# Side-chain swaps in a minibinder against a Sphingomonas PilZ domain-containing protein

The site on this PilZ domain-containing protein from Sphingomonas poses a mixed chemical problem. A leucine-rich helix lies beside a charged segment and a small polar turn, so a binder must cover nonpolar surface while accommodating groups that are costly to strip of water.

Target sequence: MFAARVQPERRQSERDEVFYRTRASAVGLGSFSAQVVNISANGFMARTEAEVAIGQTLSIRLPVIGEVKAEVRWSLGGRIGCQFVRMIDLASYLELLGTLLKEAR

Starting minibinder, 94 residues: MSRALRRAWRRVERRLRRIWRRNGFRDDRAFRRYARFIRRLWVRLLELNGFDFARVGEDEPLTEDEARLVRRAGRIVLRAVAENLAHAAALARQ

Backbone model:
């Protein structure tokens, strides 16, 4: 059927698996809950009930680095894939990831 | 840093050099500076994941749990570096 053609340019195995519940916001949607399920220095995938659109910019709260902006690149089945507007610098990303992994226990 | 940790770092550094070269960077002095910076981040990541450097003396072998943390930290660092250097290489082409 029509959904079978989605192919990410990067392999999913190049992301770090996490589990982090947080708040995000976007113009027209206000504040909403998001659950980050994988992350890299360039972006993340999250689960959310909010109806964000492809191309929409959202702000998301993350440990260490605070609120950062990301663009929604895809949306499927209550999950969104987002790319950070600006790649997280390496030192900050590794600190963030260490914190996220500690929280996941 | 203990002998076991130095060996683990050398393995990470070899892969780091391959990533460096794959992205078109050729300056060996710059690589050595970059590698020292990345090693500090690797150490910090181990600390954040509960690695107890004081427990591991110079000739002390790593426990199984410690070895897992060390390998995980290596994978995480190398993945992040690969994205960072690919991004830097892409920006240089603009």

All structures and binding effects here are model predictions, and experiments might show something different. Each variant is made from, and compared with, the parent sequence, meaning the best design up to that point.

## Helix 2 beside target L90 and A91

I38→V, in binder helix 2, gives a predicted gain. Isoleucine rests against target L90, whereas the shorter valine only grazes it. Elsewhere, binder V81 now meets L90, and hydrogen bonds appear from binder R79 to the target S13 backbone and from binder E83 to target N42. The smaller side chain may let helix 3 settle more closely. V38 is carried forward.

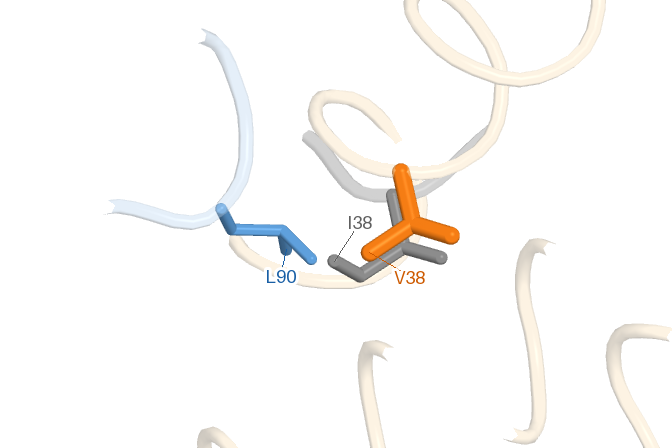
I38→V beside target L90, with the old side chain gray, the new one orange and target residues blue. The close-ups each come from a single predicted structure, whose polar contacts are dashed; only those that persist from model to model count as bonds in the text.

F37→Y, one position earlier, is predicted to bind more weakly. Phenylalanine lies against target A91, while tyrosine makes only glancing contact with L90 and A91. Binder R44 gains packing on target E95, but the new hydrogen bonds to S13 and N42 disappear, as does contact between binder A80 and target L94. The added hydroxyl may suit this nonpolar patch poorly, and F37 stays.

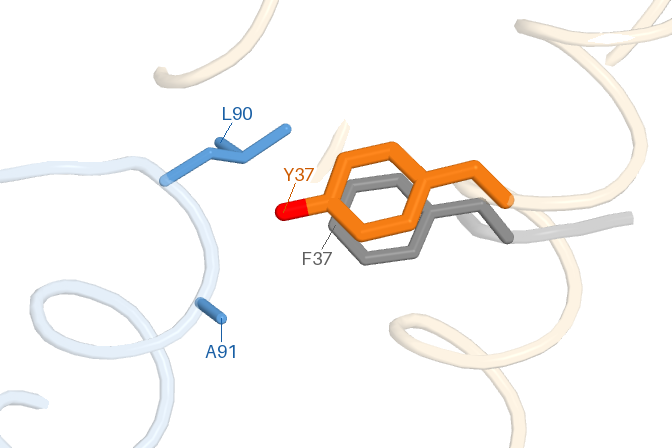
F37→Y with target L90 and A91.

## Helix 3 and the charged segment

R79→H, in binder helix 3, is inferior by the score. Arginine runs along target S13 through D16, hydrogen-bonding to the S13 backbone and forming a salt bridge with D16. Histidine keeps only the contact with target E14, and the bond from binder E83 to target N42 also goes. A short, mostly neutral ring probably cannot replace a long cation here.

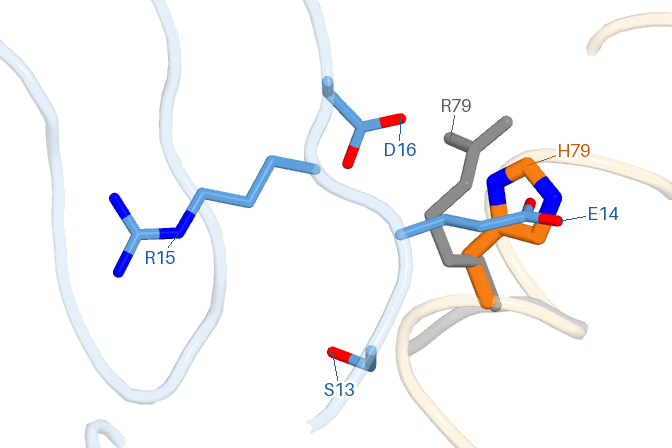
R79→H with target S13, E14, R15 and D16.

The paired swap R79→N/A80→M brings a large predicted loss. In the parent sequence, binder A80 sits against target Y93 and L94 while R79 holds the charged segment. The variant has no reliable placement on the target. Lost charge and added bulk are both plausible causes, but their effects cannot be separated.

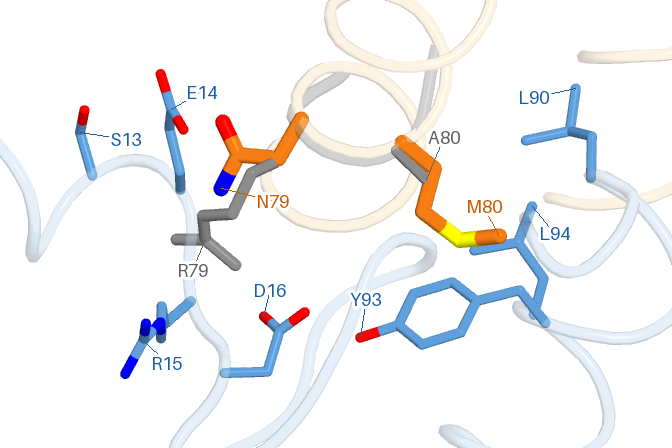
R79→N/A80→M overlaid on the earlier design's pose, with target S13 through D16, L90, Y93 and L94.

For L48→S/R79→T, the predicted effect is strongly negative. Binder L48, in helix 2, ordinarily covers target E95 and G98. Small hydroxyl-bearing residues would be expected to give up both that packing and the salt bridge to target D16, although the bound arrangement is too uncertain to show new contacts.

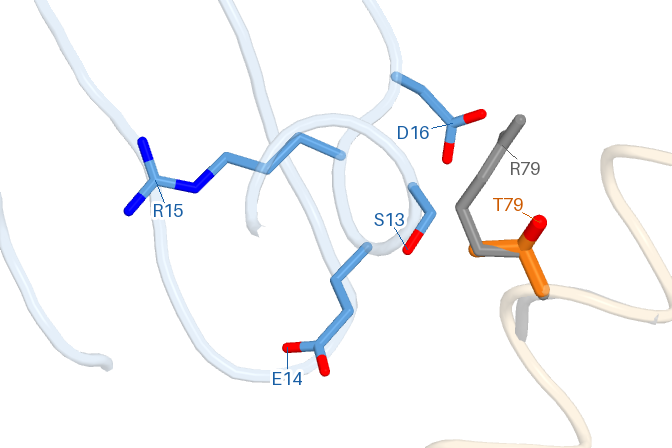
R79→T from the paired variant, overlaid on the earlier design's pose beside target S13 through D16.

R79→A alone is predicted to destabilize the complex greatly. A methyl group offers neither arginine's reach along the target segment nor a charge to pair with D16, and no dependable binding pose emerges. This single swap shows how much the modelled interface relies on that side chain. The parent sequence keeps R79.

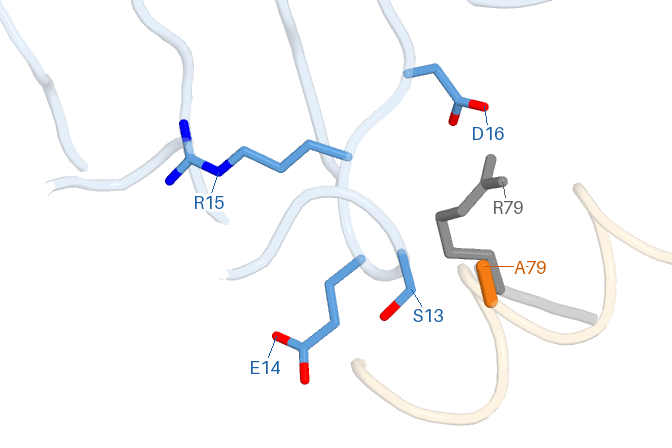
R79→A next to target S13, E14, R15 and D16.

## The polar turn and the nonpolar helix face

E83→F, in binder helix 3, is predicted to bind far more weakly. Glutamate hydrogen-bonds to target S40, N42 and the A41 backbone, and also touches target M87. The phenylalanine variant cannot be placed with confidence. Its rigid ring forfeits those bonds and may be too broad to fit against the turn in compensation.

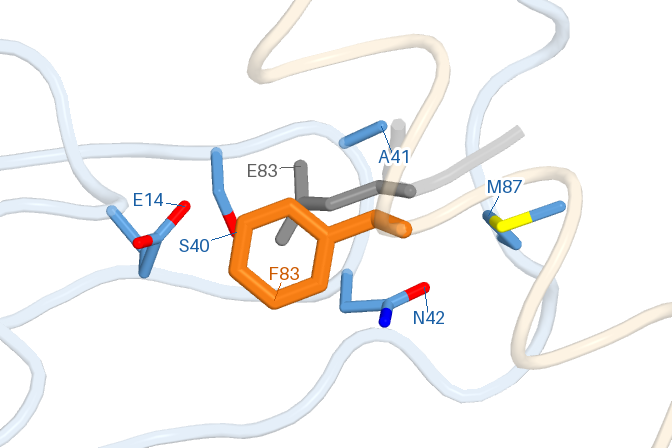
E83→F with target E14, S40, A41, N42 and M87.

A large predicted loss follows N84→R at the next binder position. Asparagine lies against target L90 in the parent sequence, while the arginine variant finds no well-defined pose. A long, charged side chain is probably hard to accommodate beside that leucine.

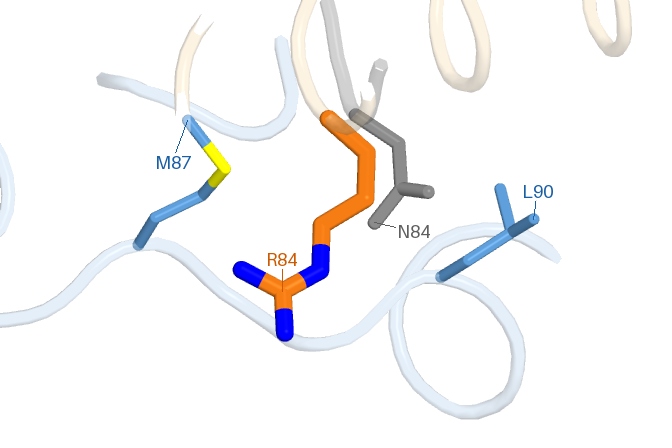
N84→R near target M87 and L90.

A80→E is far inferior by the score. The binder's alanine fits against target Y93 and L94, where glutamate would add both volume and a charge that prefers water. The new contacts are unresolved, so crowding and charge burial remain inferences.

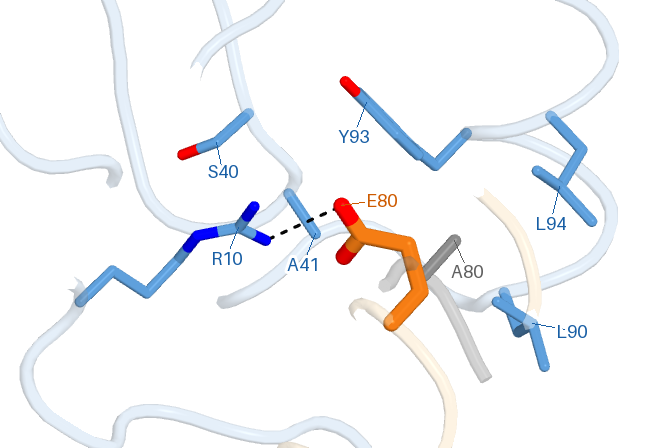
A80→E among target R10, S40, A41, L90, Y93 and L94.

L41→V, in binder helix 2, has a strongly negative predicted effect. Leucine spans target L90, A91 and L94, and the valine variant has no trustworthy docked structure. Both residues are nonpolar, which suggests that reach and shape matter here. Valine's lower preference for helices may also contribute.

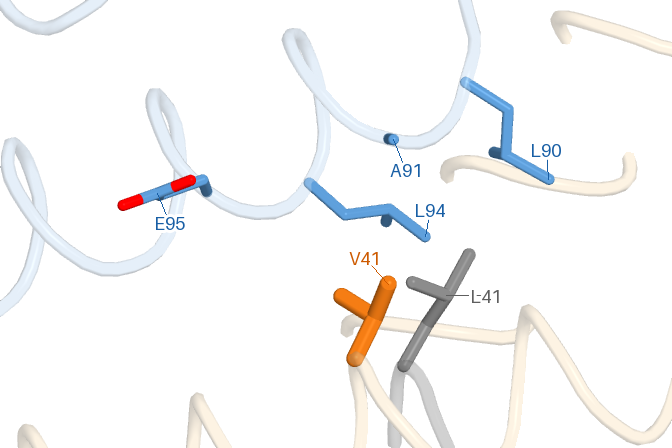
L41→V facing target L90, A91, L94 and E95.

With R72→F, in binder helix 3, the design is predicted to bind much more weakly. Arginine only brushes target L101, and the variant's position on the target is uncertain. So faint an original contact does not explain the size of the effect.

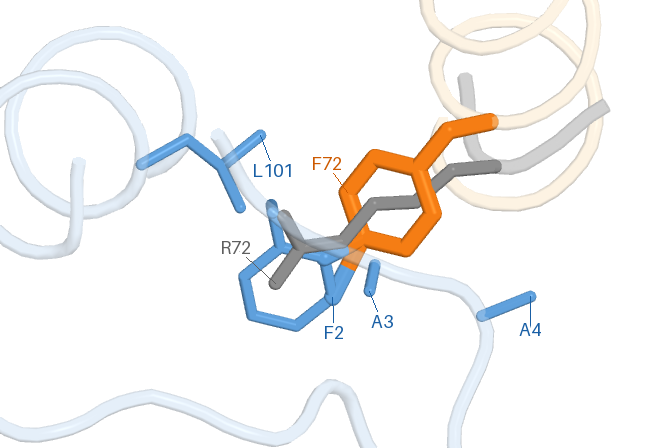
R72→F with target F2, A3, A4 and L101.

E83→W/H87→R is predicted to destabilize the complex severely. Both original binder residues touch target M87, and E83 also bonds to the polar turn. No reliable pose shows what replaces these interactions. Tryptophan may be too bulky, as proposed for phenylalanine, but the arginine could share responsibility.

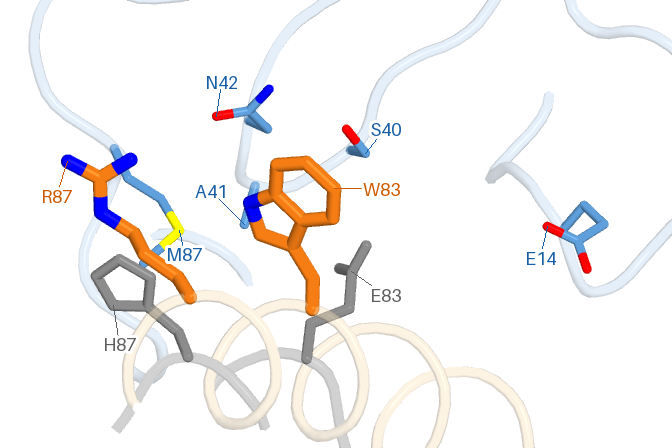
E83→W/H87→R with target E14, S40, A41, N42 and M87.

E83→K produces a large predicted loss. The binder's glutamate can accept hydrogen bonds from target S40, A41 and N42, whereas charged lysine can only donate them. The variant's binding mode is undetermined, but a long cation appears poorly matched to this turn. The parent sequence still differs from the start only by V38.

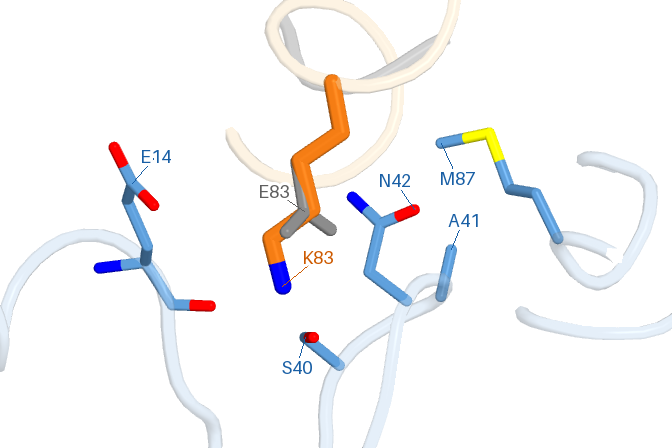
E83→K overlaid on the earlier design's pose, with target E14, S40, A41, N42 and M87.

## The flanks near target E95 and N42

L48→Q/N49→F, in binder helix 2, produces a large predicted gain. Glutamine preserves leucine's contact with target G98 and hydrogen-bonds to E95, against which leucine could only rest. Binder N49 skims target G98 and L101, and its phenylalanine replacement has no consistent target contact in this model. The bond from binder R79 to the target S13 backbone is lost.

A polar partner for E95 is a plausible source of the benefit, although neither swap is tested alone. Both enter the parent sequence.

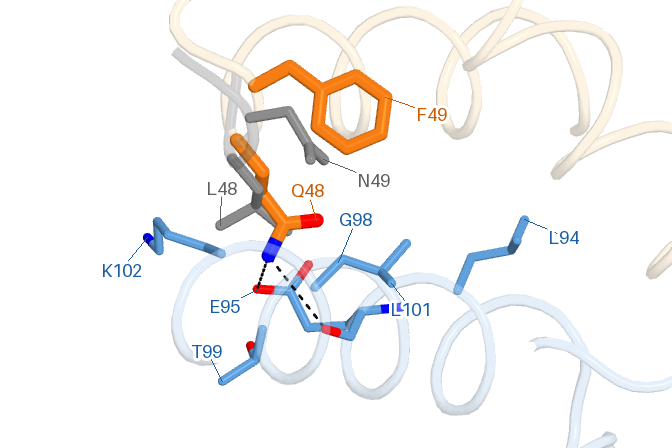
L48→Q/N49→F with target L94, E95, G98, T99, L101 and K102.

E83→L is predicted to bind more tightly than this new parent. The binder gives up glutamate's hydrogen bonds to the turn, and leucine instead nestles against target A41, N42 and M87. Those bonds are therefore dispensable in this background. A medium-sized neutral side chain may fill the space without the cost of burying a charge or fitting an aromatic ring, though the other swaps here were made on an earlier parent. L83 is retained.

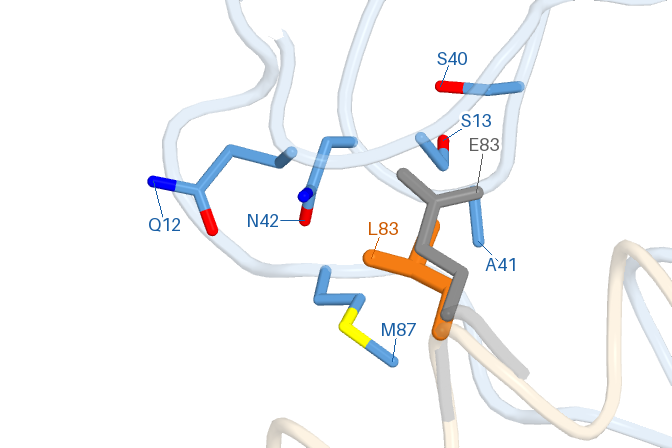
E83→L with target Q12, S13, S40, A41, N42 and M87.

## Along the target helix and the charged segment

L45→Q/A80→F is far inferior by the score. Binder L45, in helix 2, lightly touches target L94 and G98, while binder A80 sits against target Y93 and L94. The variant yields no credible pose and is set aside. Every larger residue tried at position 80 accompanies a large predicted loss, consistent with a tight space, but making position 45 polar could also matter.

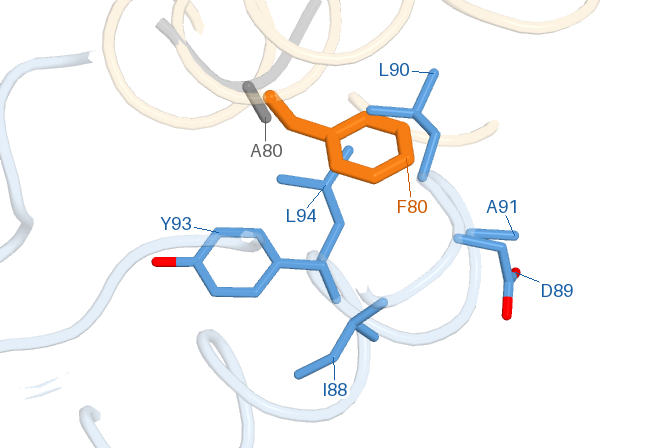
A80→F from the paired variant, overlaid on the earlier design's pose with target I88 through A91, Y93 and L94.

For F49→L/R79→K, the predicted effect is positive. In the current parent, binder F49 does contact target L101, and leucine maintains that contact. Lysine preserves arginine's packing against target E14 and its salt bridge with D16, and adds a hydrogen bond to the R15 backbone. Binder I76 loses contact with target L97.

Unlike the other replacements at position 79, lysine is long and positively charged, which probably explains why it is accommodated. The gain cannot be assigned to either swap, and both are carried forward.

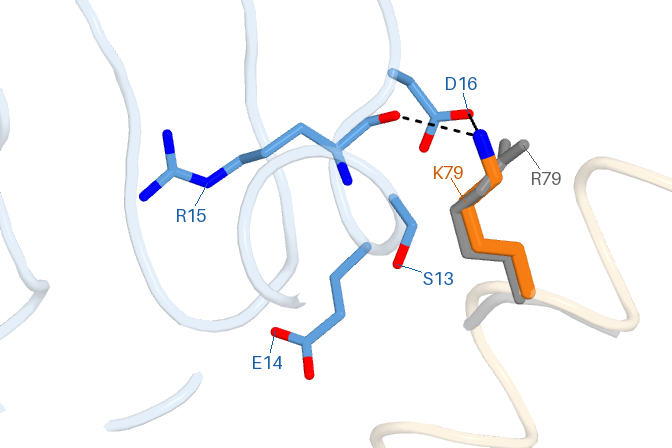
R79→K from the paired variant, with target S13, E14, R15 and D16.

L41→F is predicted to destabilize the complex substantially. Phenylalanine still meets target A91 and L94 but loses leucine's contact with L90. Binder F37 shifts from target A91 to L90, and binder I76 regains target L97, while binder Q48 loses its hydrogen bonds to the side chain and backbone of target E95. The ring seems to disturb the seating of helix 2. Together with the valine result, this suggests a space suited to leucine, and L41 stays.

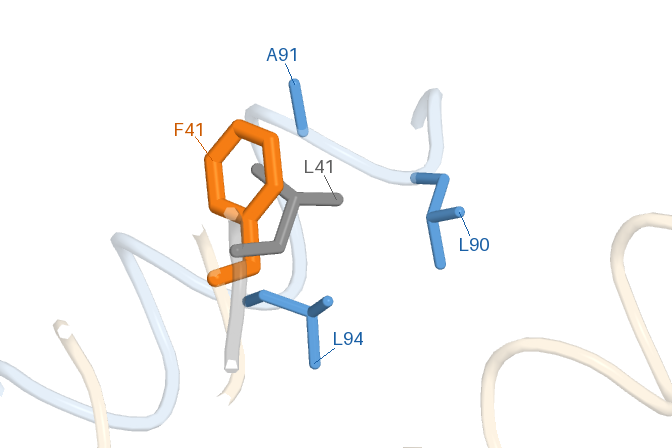
L41→F against target L90, A91 and L94.

## The interface as a whole

The best design overall carries I38→V/L48→Q/N49→L/R79→K/E83→L. It is far superior to the start by the score, and its interface is predicted with confidence.

Final sequence: MSRALRRAWRRVERRLRRIWRRNGFRDDRAFRRYARFVRRLWVRLLEQLGFDFARVGEDEPLTEDEARLVRRAGRIVLKAVALNLAHAAALARQ

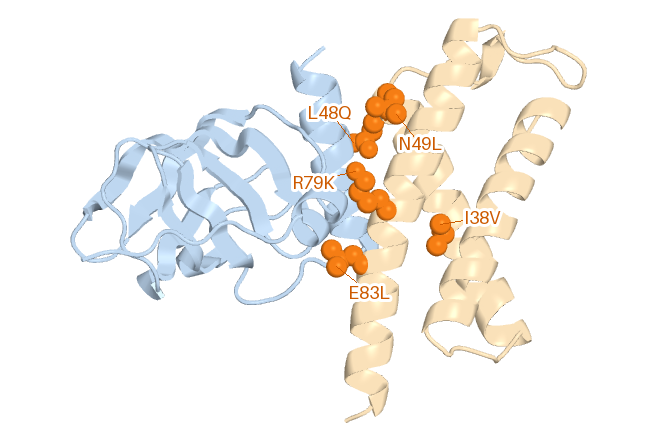
The whole final complex, with the target pale blue, the binder pale orange and side chains that differ from the start as orange spheres.

Against the target's helix, the predictions favor closely sized nonpolar side chains. Binder L41 spans target L90, A91 and L94, and the small binder A80 fits against target Y93 and L94. Around them, binder F37 meets target A91, binder V81 and N84 meet target L90, and binder H87 meets target M87. Valine is preferred to isoleucine at binder position 38, and leucine is the favored residue at 83, beside the turn.

Near the target's acidic groups, the predictions favor complementary polar residues: a long cation, lysine or arginine, at binder position 79 for target D16, and binder R44 and Q48 for target E95. The support for Q48 and for a nonpolar neighbor at 49, near target L101, comes only from paired swaps.

On the binder, the predictions argue against shortening or neutralizing position 79, enlarging 80, placing an aromatic residue or lysine at 83, and exchanging L41 for valine or phenylalanine. They also disfavor tyrosine at 37, arginine at 84 and, for reasons the contacts leave open, phenylalanine at 72.